# Designing a minibinder for a lipoyl-binding domain and its tail

This site posed a problem of mixed charge. The target, a lipoyl-binding domain-containing protein from Actinomycetota, presented an acidic face on its folded domain and a C-terminal tail in which arginines alternated with hydrophobic residues before an acidic tip. A binder spanning these surfaces had to accommodate opposite charges, with exposed nonpolar side chains among them.

Target sequence: MAEITFALPDLGEGLQEATVLEWLVAEGDFVERNAPLVEVETTKSAVELPSPQSGTISRFHADEGATLEVGAPLITFTVSDDQAGIVGTVPVEEAPARRVRLRLPED

Starting minibinder, 84 residues: SMNYSAADHRIARNLARMLLERARRRGLRIEERDAAIAFARREMEIEEEDSEEGREELRWYLNNIWKYYALGMRKLKRAEAAAQ

Computed backbone of the complex, before any changes:
């Protein structure tokens, strides 16, 4: 079992900081790679940051409303050896045409 | 699953938020998985391909709608506790 800390990534366009608007996961949750972790606000727009890998959320390093600089610690994961290892390659198929359509009609 | 993108997660999360908001507006206490999934099925228009792949995709979306619905509930309870 390993702890991995991810920093606020480069947001492009010379942006050097962002403010945490909303955590989209909770401490203790297992999250999949690409699942949204946090919405942050920059001077240009709100940006949703995806999880770079699967793991269990150990700790947030900033509360909602806090401003972080690029490179500052953002979130720490716990990754088990079972989740980190790849045993056998799972075939990667092209993203399929949608098989399900979901709508929530207005109330 | 490895076939689902950040966009798929955003769709599920947006649906879950709207469902939670609807339940609260109607005064419904829908706080467990089976009830939330039943509520989602009742409120949403769902079209699914008649295949194992279509059924699996629907299961993935309903499971993730529940996951994000539950997250929303936890956030509301935390916010209410902090206000006291």
């Amino acid at each position: 079992m390993a702890e991995i800390t991810f920093a606020l990534p480069d947001l492009g366009e010379g942006l050097q900081e962002a403010t945490v608007l909303e955590w989209l996961v909770a401490e203790g949750d297992f999250v999949e790679r690409n699942a949204p972790l946090v919405e942050v606000e920059t001077t240009k727009s709100a940006v949703e940051l995806p999880s770079p890998q699967s793991g269990t959320i150990s700790r947030f390093h900033a509360d909602e409303g806090a401003t972080l600089e690029v490179g500052a610690p953002l979130i720490t994961f716990t990754v088990s050896d079972d989740q980190a290892g790849i045993v056998g390659t799972v075939p990667v198929e092209e993203a399929p045409a949608r098989r399900v359509r979901l709508r929530l009609p207005e109330d | 699953s490895m076939n689902y993108s950040a966009a798929d997660h955003r769709i599920a999360r947006n649906l879950a938020r709207m469902l939670l908001e609807r339940a609260r507006r109607r005064g419904l206490r829908i706080e467990e998985r089976d009830a939330a999934i039943a509520f989602a099925r009742r409120e949403m228009e769902i079209e699914e391909e008649d295949s194992e792949e279509g059924r699996e995709e629907l299961r993935w979306y309903l499971n993730n709608i529940w996951k994000y619905y539950a997250l929303g509930m936890r956030k509301l309870k935390r916010a209410e506790a902090a206000a006291q």

Nothing here was measured: all structures and binding effects are computational predictions. In each round, a script made one or more swaps in the parent, the best design up to that point. Target residues are labelled as such, and all other residues belong to the binder.

## Charged contacts and the target's tail

In the starting model, binder helices 1 and 3 contacted both domain and tail, while a short binder strand paired with the tail's backbone.

Round 1 introduced R10M/L58I/K75L, which was expected to reduce affinity. In the parent, R10 formed a salt bridge with target E48, and L58 rested on target V100. K75 bridged to target E22 and E64 and hydrogen-bonded to the backbone of target W23. The variant could not be placed reliably. Removing positive charges from opposite an acidic face was a plausible cause, though the swaps were not separated.

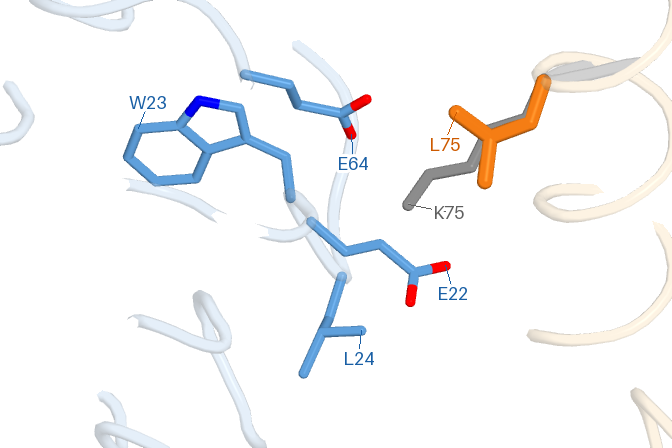
K75L, laid onto the parent's pose near target E22, W23, L24 and E64, with the old side chain gray, the new one orange and target residues blue. In every panel, a dashed line is a polar contact in that particular model; the text follows the consensus of the predictions, so the two can differ.

In round 2, M44L weakened the modelled interaction. M44, in the loop before the strand, only grazed target L102 through P105. The leucine variant had no dependable pose, and such light contacts did not explain the loss.

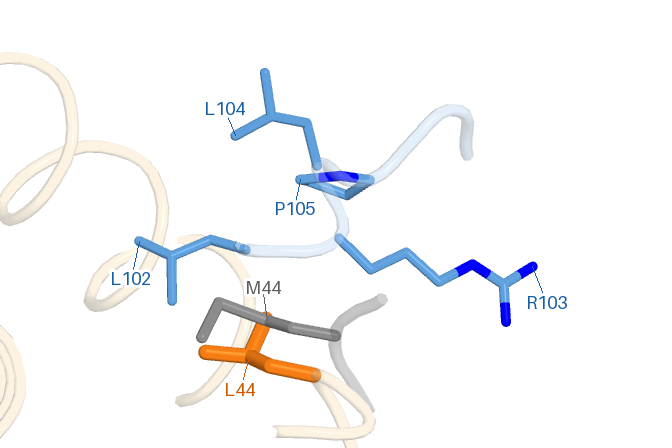
M44L beside target L102, R103, L104 and P105.

The round 3 variant, R22Q/E48D/K67E, was predicted to bind much more weakly. R22 in helix 1 had lain against target L104 and D107 and hydrogen-bonded to the backbone of target P105, whereas binder E48 and K67 were marginal contacts. No convincing pose emerged. Losing arginine's reach and charge near the acidic tip may have hurt, as may adding an acid at position 67 near the acidic domain.

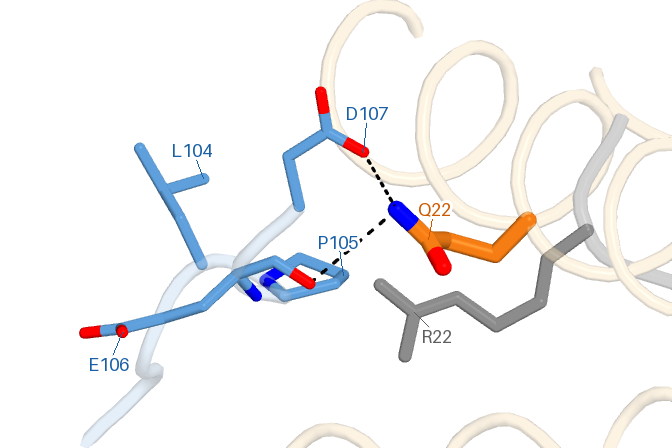
R22Q near target L104, P105, E106 and D107.

Round 4 tried M2L/R13W/M44L, and predicted affinity fell sharply. R13 in helix 1 had covered target L24 while pairing with target E48; the methionines had made little contact. Tryptophan could offer nonpolar surface but no salt bridge, although with the binding geometry uncertain this remained a tentative explanation.

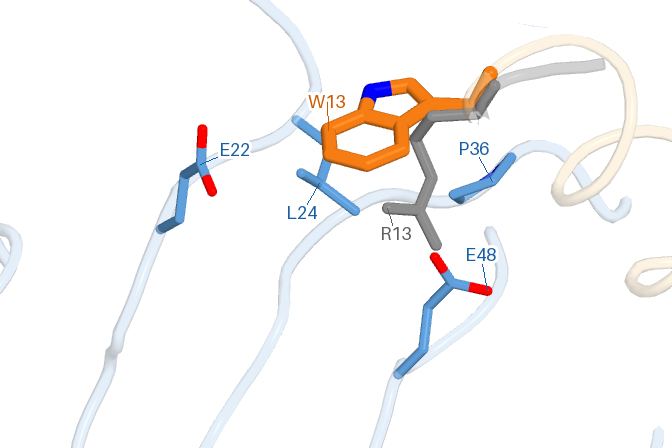
R13W among target E22, L24, P36 and E48.

Round 5 combined A23I/M44L/K67R, which was expected to enhance affinity and became the parent. L44 now packed against target L104. In helix 3, where K67 had only brushed target F30, arginine formed a salt bridge with target D29. Position 23 had no lasting target contact before or after. Since M44L alone had been unfavorable, any benefit from it apparently depended on the accompanying swaps.

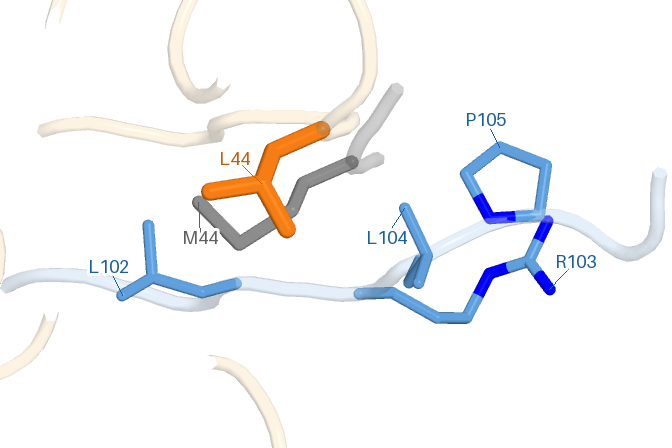
M44L alongside target L102 through P105.

With L19F/G54E/W60N in round 6, the modelled interaction became far weaker. L19 had packed against target L104, G54 had sat at the edge of target R99 and V100, and W60 had skimmed target E32. The new pose was unresolved. Larger side chains at 19 and 54 might have crowded the tail, or losing tryptophan might have unsettled helix 3.

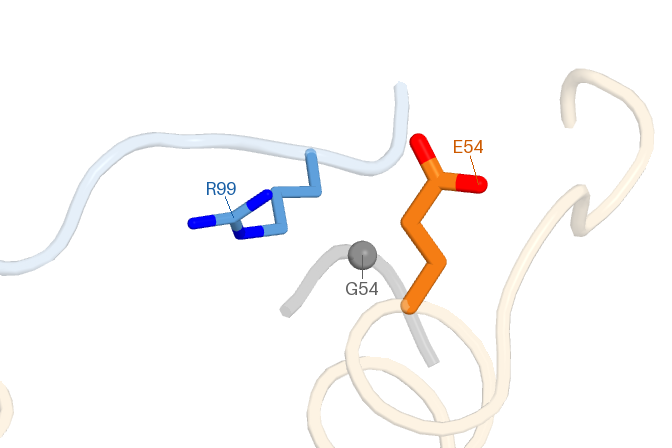
G54E next to target R99.

## The target's P36 loop and the strand pairing

In round 7, H9F/K75L lowered predicted affinity. Phenylalanine in helix 1 kept histidine's packing against target A35 and P36 and extended it to target E32 and N34. L75, however, gave up lysine's bonds to target E22, W23 and E64. The R67 bridge to target D29 and the L71 contact with target A26 also disappeared. The polar losses seemed to outweigh the wider packing.

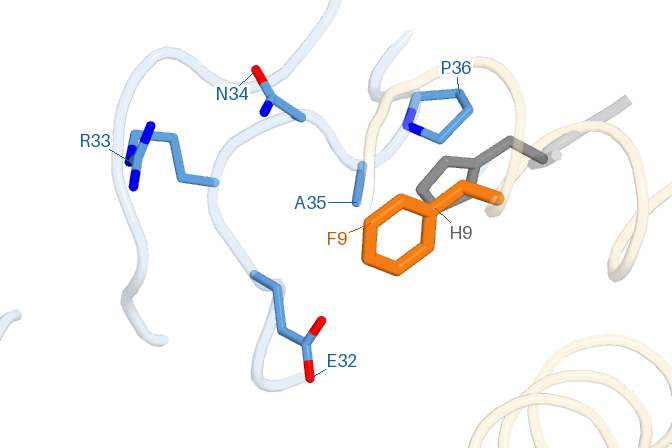
H9F beside target E32, R33, N34, A35 and P36.

Round 8 made the binder swaps E32D/E48M, and the variant was predicted to bind more tightly. Binder position 32 stayed out of the interface. On the strand, methionine packed against target V100, which the glutamate had hardly touched. N3, Y4 and E57 gained interactions with target R98, while E57 lost its hydrogen bond to the backbone of target V100. A nonpolar partner for the valine was the likelier contributor, though it was not tested alone. Both swaps were carried forward.

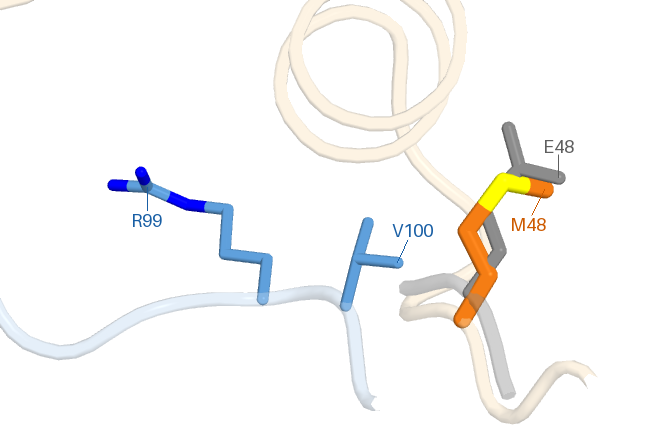
Binder E48M near target R99 and V100.

H9R, in round 9, was expected to reduce affinity greatly. Arginine kept contact with target P36 and bridged to target E48 but left target A35, and R13 gained bridges to target E22 and E39. Elsewhere, Y4 came off target R98, E57 lost its bridge to target R99, and R67 lost its bridge to target D29. The new local attractions may have shifted the binder at the expense of more distant contacts.

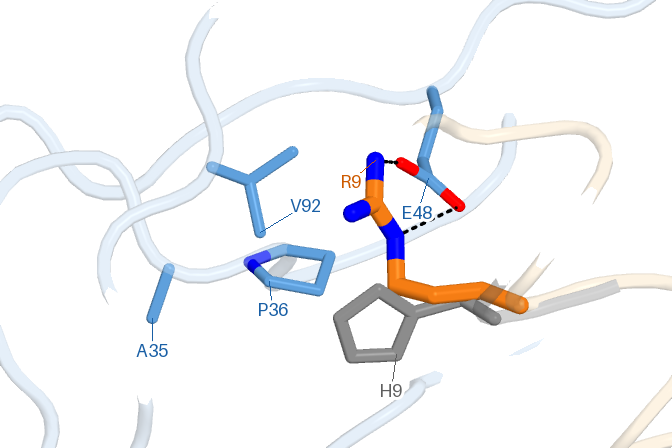
H9R with target A35, P36, E48 and V92.

Round 10 brought R22T/L44Q/R67F and a much weaker modelled interaction. The swaps replaced the arginine holding target L104, P105 and D107, the leucine against target L104, and the charged partner of target D29. No reliable pose remained, but each new side chain appeared less suited to the old neighbors.

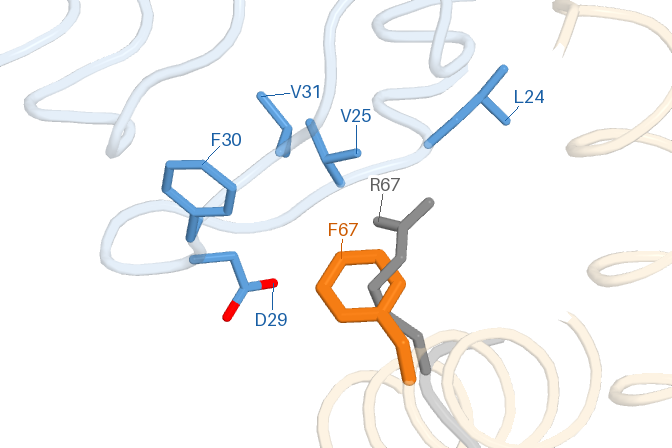
R67F near target L24, V25, D29, F30 and V31.

The L19M/E57G variant of round 11 was predicted to bind more weakly. Methionine scarcely reached target L104. Glycine in helix 3 gave up the packing and salt bridges that E57 had made with target R98 and R99, and N3, Y4 and D8 also let go of target R98. A new L15 contact with target R103 evidently did not compensate.

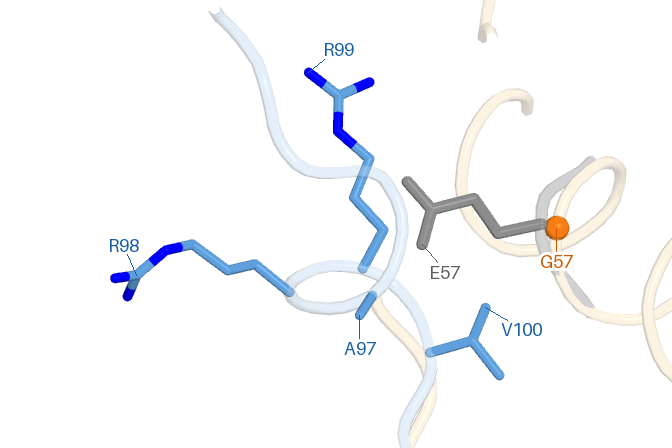
E57G beside target A97, R98, R99 and V100.

In round 12, E45A/K75T caused a large drop in expected affinity. A45 preserved the strand's backbone hydrogen bond to target R103 and its packing against target P105, but lost the salt bridge to target R103. T75 no longer engaged target E22, W23 or E64, and R13 slipped off target L24. Backbone pairing seemed unable to make up for the missing charged side chains.

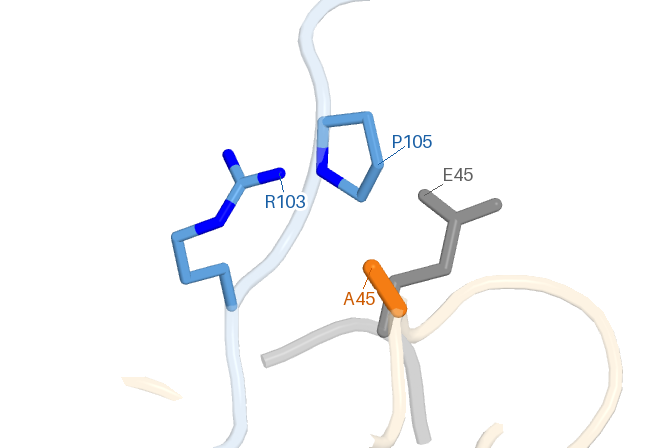
E45A next to target R103 and P105.

## Helix 3 and the face of the folded domain

Round 13 tested E43S/Y61W/Y68Q, and the modelled interaction got far weaker. Position 43 remained peripheral, W61 covered target V100 and L102 as tyrosine had, and Q68 gained a hydrogen bond to the backbone of target L24. Despite other gains, including an R10 bridge to target E48, the bridges from E57 to target R98 and R99 and from R67 to target D29 were lost. The larger ring may have displaced the tail, but no swap was isolated.

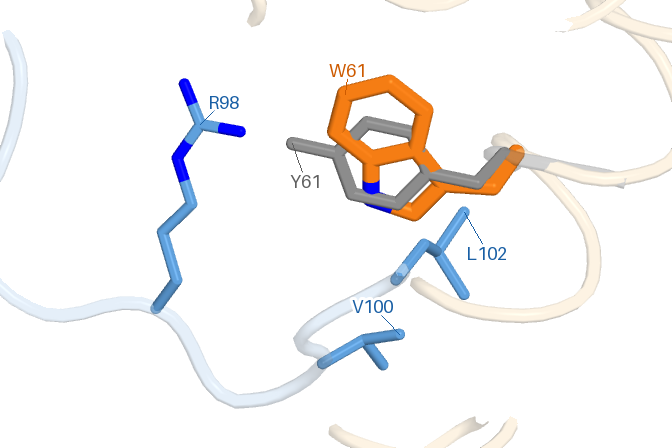
Y61W with target R98, V100 and L102.

L44M/R67N, in round 14, was expected to reduce affinity substantially. Methionine returned to loose contact with the tail in place of leucine's packing against target L104, and the short, neutral asparagine lost target D29. This supported a role for position 44, position 67 or both in the round 5 gain.

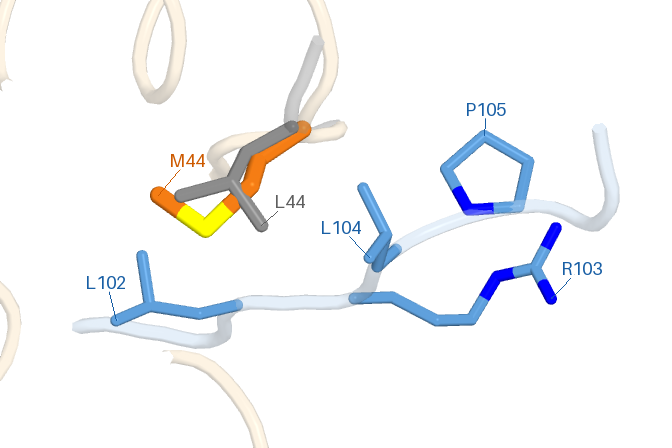
L44M beside target L102, R103, L104 and P105.

Round 15 introduced H9Y, which strengthened the modelled interaction and was kept in the parent. Tyrosine retained the packing against target A35 and P36 and added a hydrogen bond to target E32, which W60 now also bonded. A neutral ring with a polar tip appeared to suit this loop, covering its nonpolar part while reaching the carboxylate.

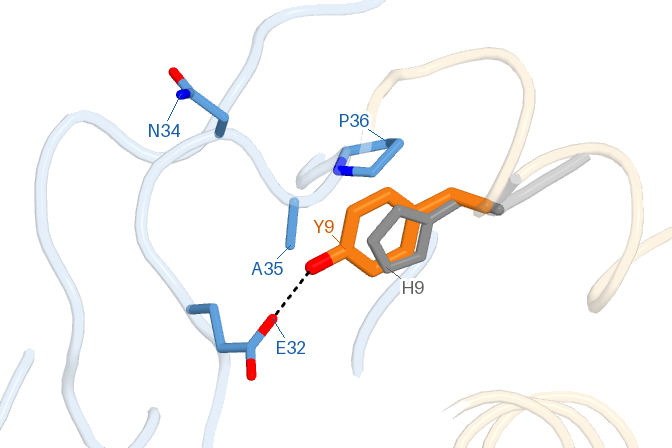
H9Y near target E32, N34, A35 and P36.

With Y68W in round 16, the design was predicted to bind far more weakly. Tyrosine had only skirted target L24 and P36, and tryptophan settled against target L24. However, the bridges from E47 to target R101 and from R67 to target D29 broke, suggesting that the extra bulk was accommodated at a cost elsewhere.

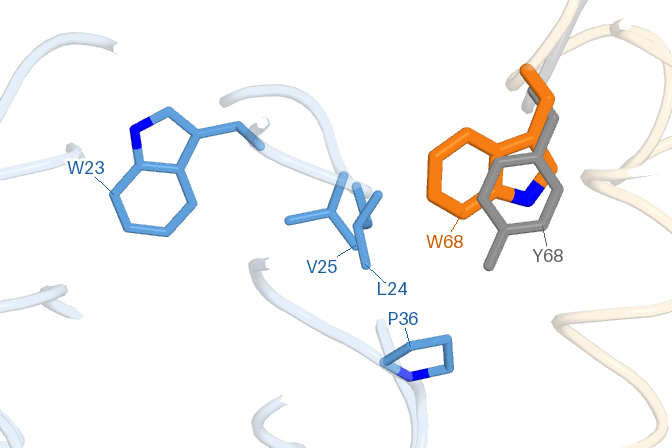
Y68W among target W23, L24, V25 and P36.

## Polar side chains across tail and domain

Round 17 combined E45Q/E49Y/R67M, and expected affinity declined. Q45 and Y49 kept their backbone hydrogen bonds to target R103 and R99, respectively, and M67 still touched target D29. Yet each swap removed a salt bridge, with Q45 retaining a side-chain hydrogen bond instead, and E47 lost its bridge to target R101. With packing largely preserved, lost charge pairing was the likely cause.

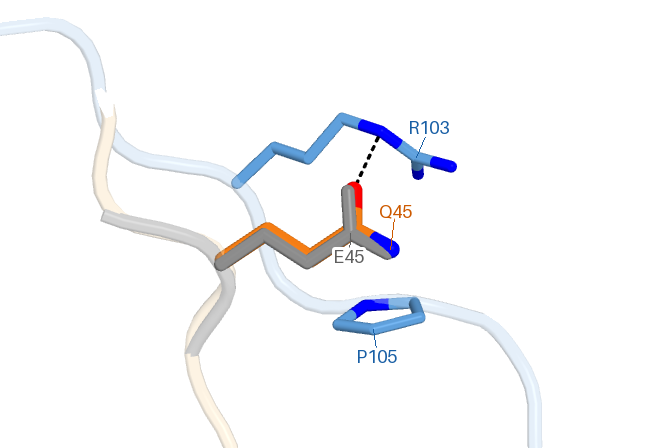
E45Q beside target R103 and P105.

In round 18, E57K made the modelled interaction much weaker. Lysine kept contact with target V100 but lost glutamate's hold on target R98 and R99. Y4 also left target R98, and Y61 left target V100. Together with round 11, this charge reversal suggested that the tail's arginines needed an acidic partner here.

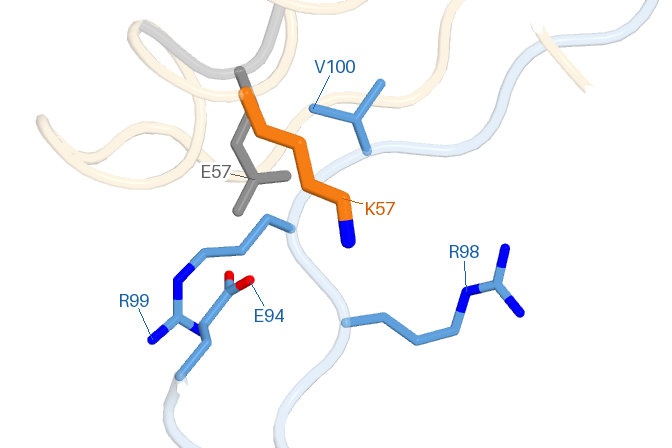
E57K with target E94, R98, R99 and V100.

Round 19 tried Y9F/R13M, which was expected to reduce affinity markedly. F9 spread over target E32, N34, A35 and P36 but could not hydrogen-bond to the carboxylate. M13 lay against target L24 and P36 without arginine's bridge to target E48. D8 gained packing against target R98, but added surface contact again seemed a poor exchange for polar bonds. The share of each swap was unknown.

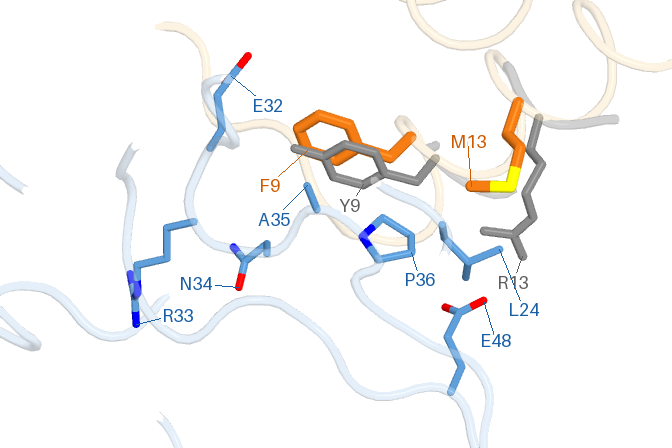
Y9F/R13M near target L24, E32, R33, N34, A35, P36 and E48.

## The whole interface

The best design came from round 15 and carried H9Y/A23I/E32D/M44L/E48M/K67R. It was predicted to bind much more tightly than the start, with a confidently modelled interface.

Final sequence: SMNYSAADYRIARNLARMLLERIRRRGLRIEDRDAAIAFARRELEIEMEDSEEGREELRWYLNNIWRYYALGMRKLKRAEAAAQ

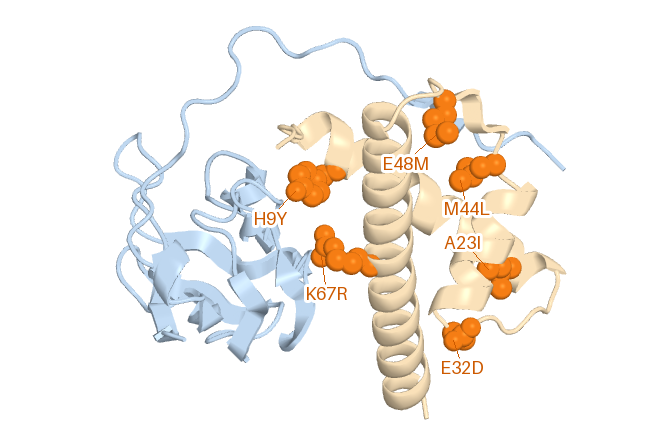
The final complex, with the target pale blue, the binder pale orange and side chains that differ from the start as orange spheres.

Along the tail, the predictions favored a binder that matched the target's alternating chemistry. E45, E47 and E49 paired with target R103, R101 and R99 through both backbone and charge, while E57 engaged target R98 and R99. Nonpolar M48, I46 and L44 met target V100, L102 and L104, supported by L15, M18, L19, L58 and Y61. R22 and R26 held target D107 at the tip.

On the folded domain, the predictions favored long basic side chains: R10 and R13 for target E48, R17 for target E22, R67 for target D29, and K75 for target E22 and E64. L71 covered target L24 through A26. Tyrosine, offering both packing and a hydrogen bond, was the preferred residue among those tried at position 9.

The predictions disfavored variants that neutralized or reversed these charged partners, although most such swaps were tested in combination. They also disfavored arginine at 9 and tryptophan at 68, where a new local contact came with the loss of salt bridges elsewhere.